The target was a putative zinc ribbon domain-containing protein, and the binder was a nanobody. The site spanned the target's N-terminal loops and a methionine-rich helical surface with several glutamates.

Target sequence: MIFMENFENQKFCQSCAMPMTEELYGTNADGSKNDEYCIYCFKDGEFTSDMTMEEMMNFCIEKMVEVHPEMDKEEASKMMNEVFPMLKRWAKD

Starting nanobody: EVQLVESGGGVVQPGRSLRLSCAASGFTISDYTMHWVRQAPGKGLEWIGNIFWNGVLNYNPSLKSLVTISRDDSTNTLYLQMNSLRAEDTAIYYCARSSWLSIIRRGGRVEFDSWGKGTLVTVSS

The two are predicted to dock like this:
Amino acid sequence: MIFMENFENQKFCQSCAMPMTEELYGTNADGSKNDEYCIYCFKDGEFTSDMTMEEMMNFCIEKMVEVHPEMDKEEASKMMNEVFPMLKRWAKD
Amino acid sequence: EVQLVESGGGVVQPGRSLRLSCAASGFTISDYTMHWVRQAPGKGLEWIGNIFWNGVLNYNPSLKSLVTISRDDSTNTLYLQMNSLRAEDTAIYYCARSSWLSIIRRGGRVEFDSWGKGTLVTVSS
């Protein structure tokens, strides 16, 4: 069943896809908040790691499994492979 | 088998509060995005709000001051607290499940993959 609701105001980290509120926004070099990346991925105007997209997806899956060991890893990986190339950090245009 | 069972509905007077529950089975609610949706008699569906796996909350702006969504991971239960109820809050209230990645893939549009049967709330003086 499809129920369409528009979440245009919801921010998702453009590096790791996590949903964000202002408390989770990253920081620019001048200390202001960055609403495109979370604090775990982007701090002081720089990415916190030089991971590839694949490394980031695998890291996120490993962390999710640590918290939710019953999670369907294969389904999560399939969805991440569809989504991560759309994120600004990883998109190639 | 994925199941969502809403409860806590009933007849309440205007101005009162009510807490609805949604018991989930067949999956862990903190792995998914969980939503509350309602449908007043003869009306379309109205989205109330959601909670993402990491606890991030969103609410319909018109309802934000009246509702609170929470969940209890130890009992696999989603809650909707409603305050200052009005006659226009009379509706069948449903909980629903979606994937957070599906929301991103569809440009912020939500596709619900599971629904409960609903619980009726009647606000009547």
């Amino acid at each position: 069943m499809i129920f369409m609701e528009n979440f245009e105001n919801q921010k998702f980290c453009q590096s790791c896809a996590m949903p964000m509120t202002e408390e989770l926004y990253g920081t620019n070099a001048d200390g202001s908040k960055n609403d495109e990346y979370c604090i775990y991925c982007f701090k002081d105007g720089e990415f916190t790691s030089d991971m590839t997209m694949e490394e980031m997806m695998n890291f996120c899956i490993e962390k999710m499994v640590e918290v939710h060991p019953e999670m369907d890893k294969e389904e999560a990986s399939k969805m991440m492979n569809e989504v991560f190339p759309m994120l600004k950090r990883w998109a190639k245009d | 088998e994925v199941q969502l069972v809403e409860s806590g509905g009933g007849v309440v007077q205007p101005g009162r509060s009510l807490r609805l529950s949604c018991a989930a089975s067949g999956f862990t609610i903190s792995d998914y995005t969980m939503h509350w949706v309602r449908q007043a008699p003869g009306k379309g569906l109205e989205w109330i709000g959601n909670i993402f796996w990491n606890g991030v909350l969103n609410y319909n702006p018109s309802l934000k001051s009246l509702v609170t969504i929470s969940r209890d991971d130890s009992t696999n239960t989603l809650y909707l607290q409603m305050n200052s109820l009005r006659a226009e809050d009379t509706a069948i209230y449903y909980c629903a499940r979606s994937s957070w990645l599906s929301i991103i893939r569809r440009g912020g549009r939500v596709e619900f993959d599971s629904w409960g049967k609903g619980t009726l709330v009647t606000v009547s003086s």

All structures and binding effects were model predictions, so experiments might show something different. Residues were numbered sequentially along each chain, not by an antibody convention, and all mutations were in the binder.

Candidate 1 carried Leu101Asn in CDR3, and predicted affinity increased greatly. Leucine had rested against target Met79, Met80 and Val83. Asparagine kept the Val83 contact and hydrogen-bonded to Glu82 and the Met79 backbone, suggesting that this largely greasy patch offered polar partners that leucine could not use. Binder Asn50 also gained a hydrogen bond to target Gln10. This design became the running best.

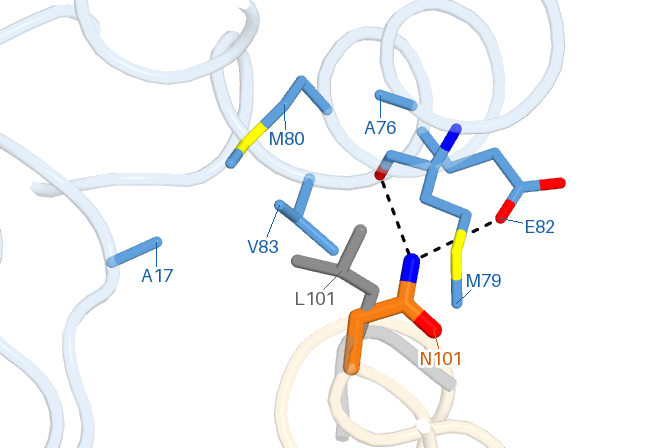
Leu101Asn near target Met79, Glu82 and Val83, with the old side chain gray, the new one orange and target residues blue. Dashes in these pictures mark polar contacts in a single prediction; the description keeps to bonds found in a majority of the models.

Candidate 2 combined Asn50Tyr in CDR2 with Glu111Tyr in CDR3 and ranked far lower. Rings replaced the amide bonded to target Gln10 and the glutamate lying against target Met1 and Phe3. The complex could not be modelled reliably, leaving the new contacts unknown.

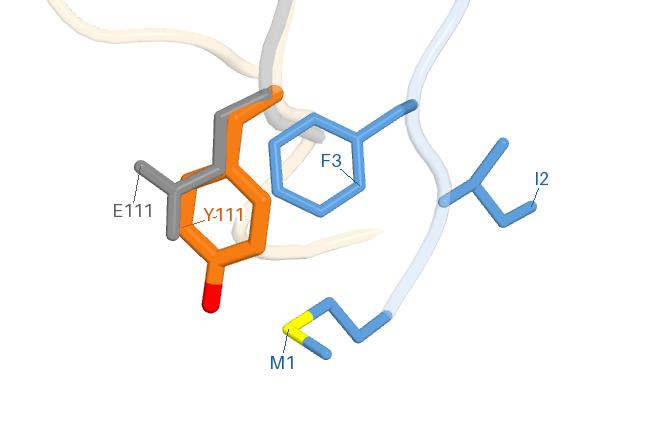
Glu111Tyr beside target Met1, Ile2 and Phe3.

In candidate 3, Asp31His in CDR1 accompanied Asn50Tyr, and the predicted effect was strongly negative. Binder Asp31 had hydrogen-bonded to target His68. The new placement was uncertain, but Asn50Tyr, shared with the previous candidate, was a plausible cause.

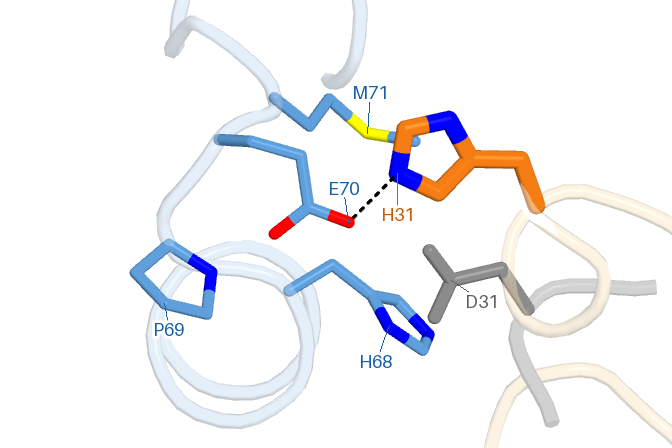
Asp31His near target His68, Glu70 and Met71.

Candidate 4 paired Gly108Tyr with Glu111Tyr, both in CDR3, and predicted affinity decreased. Tyr111 retained the contacts with target Met1 and Phe3. Tyr108 touched target Phe7 but lacked glycine's backbone hydrogen bonds to Asn6 and Phe7, perhaps because these required glycine's flexibility. Binder Asn50 also lost its bond to target Gln10.

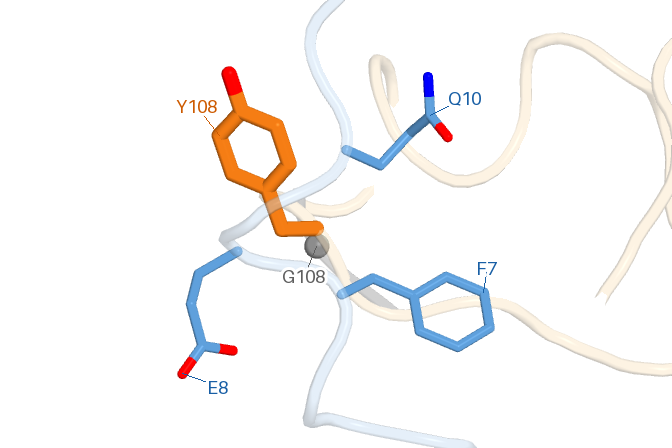
Gly108Tyr with target Phe7, Glu8 and Gln10.

Ser30Thr, Phe52Trp, Ile103Val and Glu111Ile, in candidate 5, were together expected to hurt considerably. Binder Phe52 had contacted target Phe12 and Pro19, while binder Ile103 met target Phe7, Gln10 and Phe12. Resizing both may have spoiled the fit around Phe12, although no dependable structure emerged to test this.

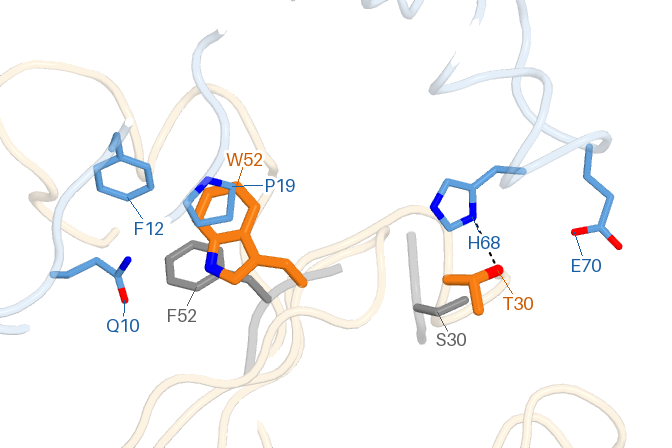
Phe52Trp and Ser30Thr with target Phe12, Pro19 and His68.

Candidate 6 introduced Ile29Val, Thr33Tyr, Ser99Asp and Asn101Leu, and it ranked much lower. The first three positions had made little or no steady contact, whereas restoring leucine removed the amide that bonded to target Met79 and Glu82. That reversal probably contributed, though the resulting geometry was unresolved.

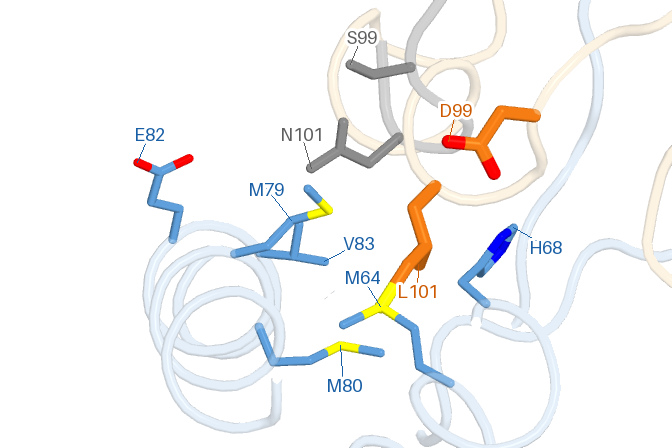
Asn101Leu and Ser99Asp near target Met79, Glu82 and Val83.

With Trp100Thr alone, in candidate 7, predicted affinity fell sharply. This CDR3 tryptophan had nestled among target Ala17, Met64, Met79 and Met80. Threonine was presumably too small to cover that hydrophobic surface, and the variant had no well-defined position on the target.

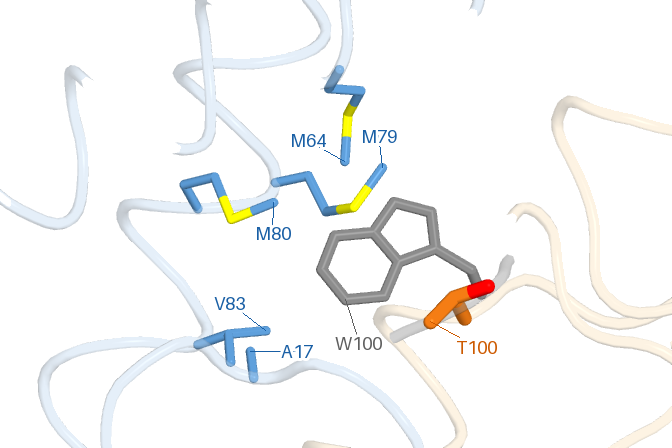
Trp100Thr among target Ala17, Met64, Met79 and Met80.

Candidate 8 carried Ser30Gly in CDR1 and Arg105Val in CDR3, and the predicted effect was positive. Position 30 only grazed target His68 before and after. Valine gave up arginine's salt bridge to target Glu82 but stayed against that residue and reached Met86. Nonpolar contact may have outweighed the lost charge pair, although neither mutation was tested alone. Both were carried into the running best.

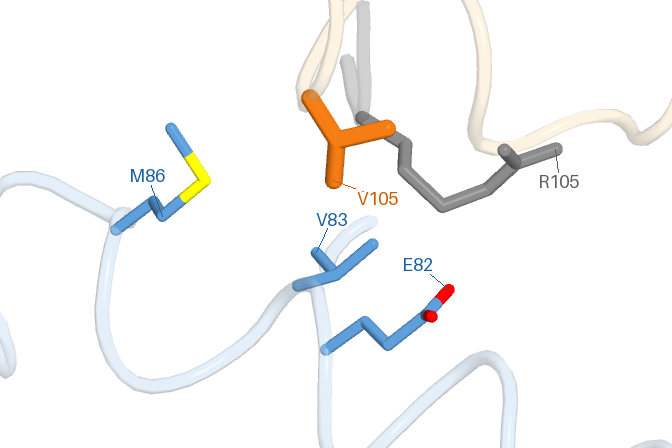
Arg105Val beside target Glu82, Val83 and Met86.

Val110Ile in CDR3, candidate 9, ranked lower. Valine had touched target Phe7 and formed a backbone hydrogen bond with Met4, while isoleucine merely brushed target Ile2, Phe3 and Met4. The extra bulk may have kept the two backbones from pairing.

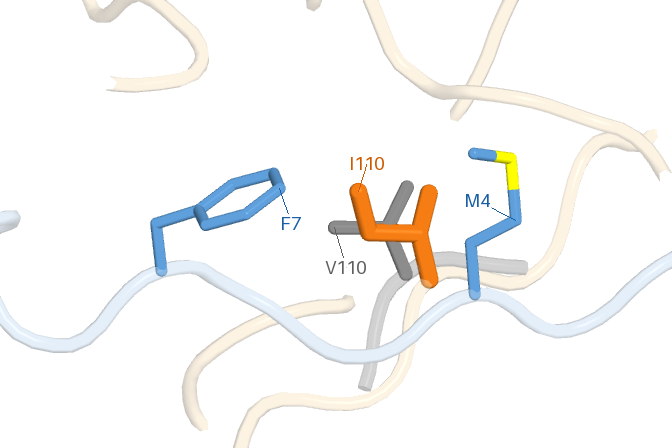
Val110Ile with target Met4 and Phe7.

Candidate 10 combined Asn54Met, Ile104Trp, Val110Tyr and Glu111Met, with a large decrease in predicted affinity. It removed the amide bonded to the backbone of target Pro19 and enlarged side chains that had fitted against target Phe7, Phe12 and Val83. Crowding was plausible, but the modelled complex was too uncertain to show it.

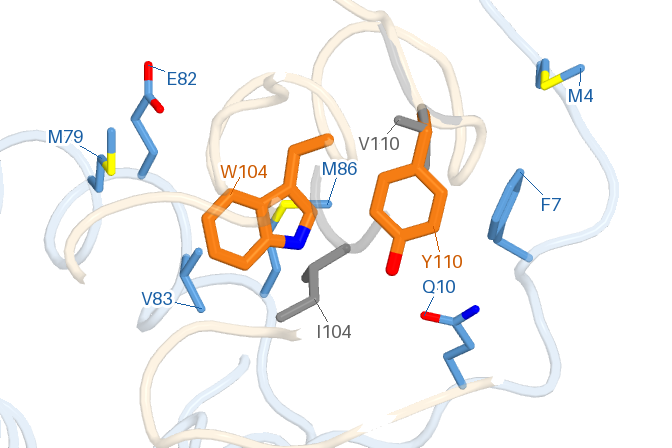
Ile104Trp and Val110Tyr, overlaid on the earlier design's pose, near target Met4, Phe7 and Val83.

Asn101Phe, Ile103Ala, Gly108Tyr and Glu111Ser made up candidate 11, which ranked far lower. Phenylalanine could not reproduce the side-chain hydrogen bonds to target Met79 and Glu82, and alanine offered less surface to target Phe7 and Phe12. With no reliable arrangement and several simultaneous changes, the loss could not be apportioned.

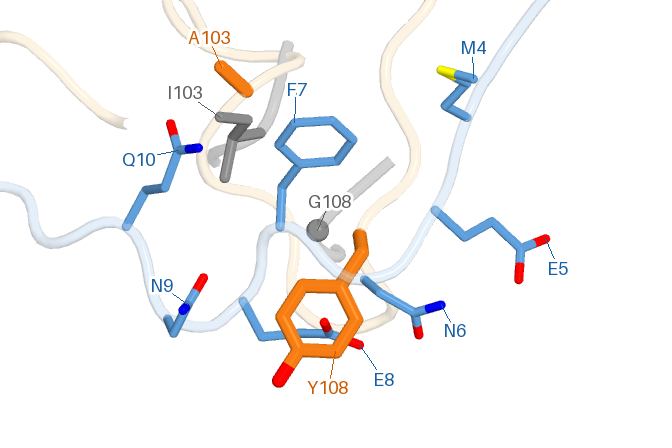
Gly108Tyr and Ile103Ala, overlaid on the earlier design's pose, along target Met4 to Gln10.

Candidate 12 carried Asn50Tyr alone, and the predicted effect was strongly negative. Tyrosine still hydrogen-bonded to target Gln10 and now reached Pro19. However, binder Phe52 lost target Gln10 and Phe12, binder Trp53 lost target Pro19, and both picked up target Met18. The ring apparently rearranged CDR2 packing in a way that did not suit this sequence background.

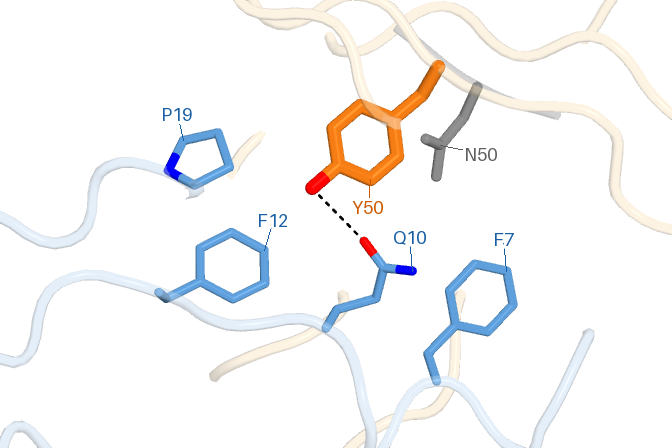
Asn50Tyr among target Phe7, Gln10, Phe12 and Pro19.

Candidate 13 joined Asn50Tyr to Val105Asn and was expected to hurt greatly. A polar amide replaced the valine that had contacted target Glu82 and Met86. The new contacts could not be established, and Asn50Tyr by itself might have accounted for the drop.

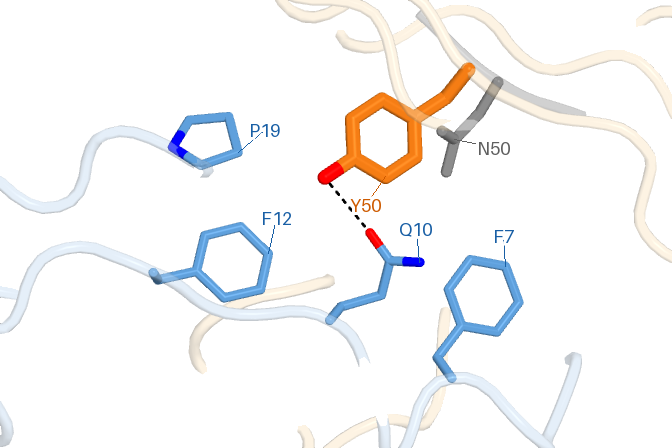
Asn50Tyr near target Gln10, Phe12 and Pro19.

Asp31His alone, candidate 14, left predicted affinity essentially unchanged. Aspartate by now touched target Met71, and histidine added His68. Elsewhere, binder Phe52 lost target Gln10 and binder Trp100 lost target Val83, possibly offsetting that gain. The mutation was not retained.

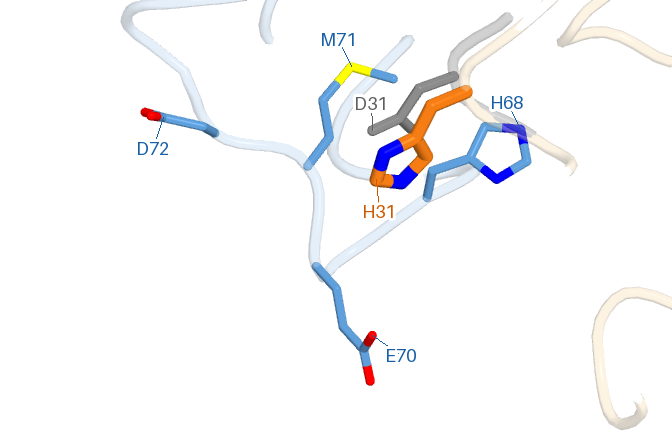
Asp31His beside target His68, Glu70 and Met71.

Candidate 15, Val56Leu in CDR2, ranked much lower. Leucine kept valine's contacts with target Pro19 and Met20 and added Thr21. Hydrogen bonds from binder Asn50 to target Gln10 and from binder Asn54 to the target Pro19 backbone disappeared, suggesting that the longer side chain displaced its neighbours.

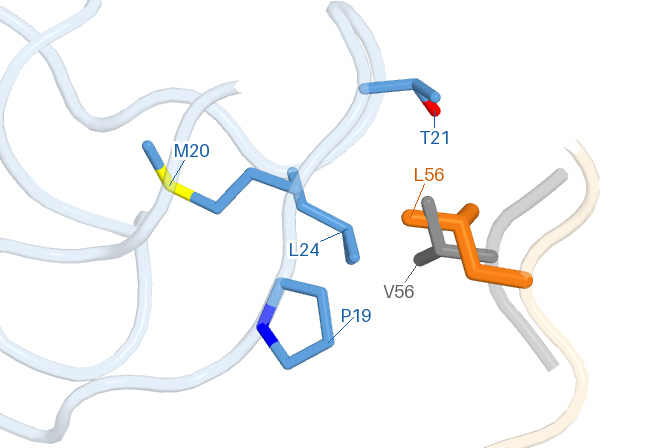
Val56Leu with target Pro19, Met20 and Thr21.

Candidate 16 combined Asp31His, Asn50Tyr, Ile103Asp and Glu111Tyr, and predicted affinity increased. His31 extended beyond target Met71 to His68 and Glu70, hydrogen-bonding to the latter. Tyr50 kept the bond to target Gln10 and lay against Pro19, while Tyr111 added target Ile2 to Met1 and Phe3. Asp103 only skimmed target Phe12, giving up isoleucine's contacts with Phe7 and Gln10.

Because binder positions 50 and 103 had both contacted target Gln10, removing isoleucine may have made room for tyrosine, but no candidate isolated this effect. All four mutations entered the running best.

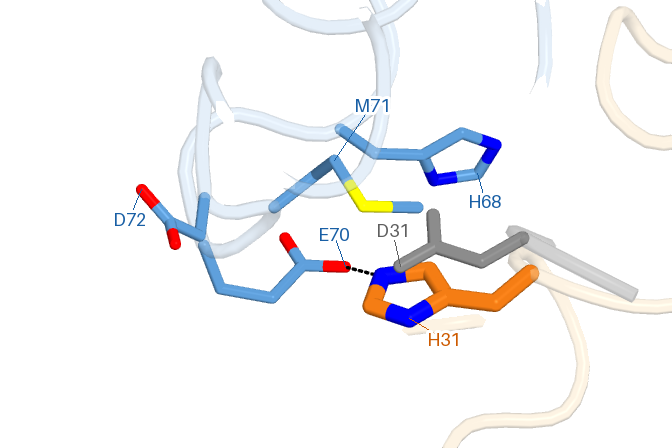
Asp31His with target His68, Glu70, Met71 and Asp72.

His31Asn and Trp100Gly, in candidate 17, had a strongly negative predicted effect. Glycine lost tryptophan's contacts with target Met64, Met79, Met80 and Val83 and scarcely reached Glu82. The binder shifted, its Asn31 moving to target Met79 and its Tyr50 leaving target Gln10 and Pro19. Given the Trp100Thr result, loss of the large ring was the likelier cause.

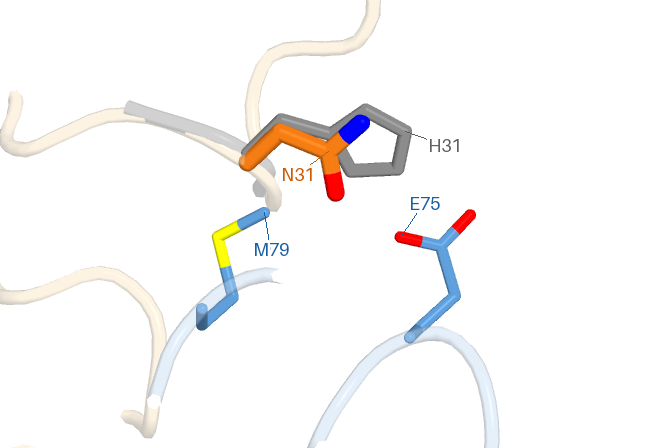
His31Asn near target Glu75 and Met79, with the old binder overlaid on the new pose.

Candidate 16 was the best overall, ranking far above the start with a confidently predicted interface. It carried Ser30Gly, Asp31His, Asn50Tyr, Leu101Asn, Ile103Asp, Arg105Val and Glu111Tyr.

Final nanobody: EVQLVESGGGVVQPGRSLRLSCAASGFTIGHYTMHWVRQAPGKGLEWIGYIFWNGVLNYNPSLKSLVTISRDDSTNTLYLQMNSLRAEDTAIYYCARSSWNSDIVRGGRVYFDSWGKGTLVTVSS

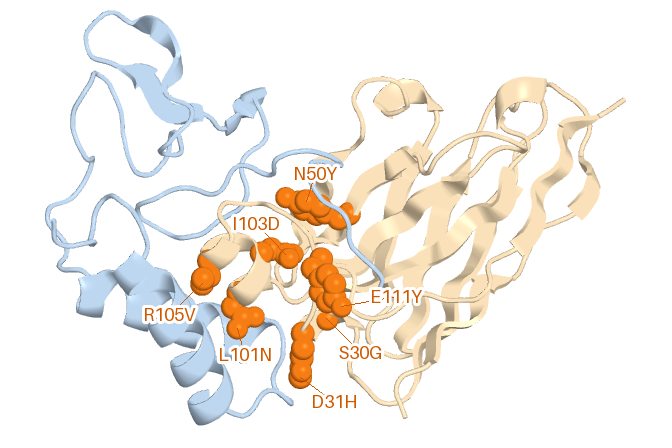
The final complex, with the target pale blue, the binder pale orange and side chains differing from the start shown as orange spheres.

Against this target, the predictions favored hydrophobic packing bordered by hydrogen bonds. The clearest preferences were a large aromatic at binder position 100, covering target Met64, Met79, Met80 and Val83, and a small amide at 101, bonding to target Glu82. Binder Phe52, Trp53 and Ile104 supplied further nonpolar contact. Valine was preferred to larger side chains at 56 and 110, and binder Gly108 and Val110 paired with the backbone of the target's N-terminal loop.

Binder Gly30 and Val105 were supported only as a pair, and His31, Tyr50, Asp103 and Tyr111 only as a set. The predictions argued against shrinking Trp100, returning position 101 to a hydrophobic residue, adding bulk beside backbone hydrogen bonds, or introducing Tyr50 without its accompanying mutations.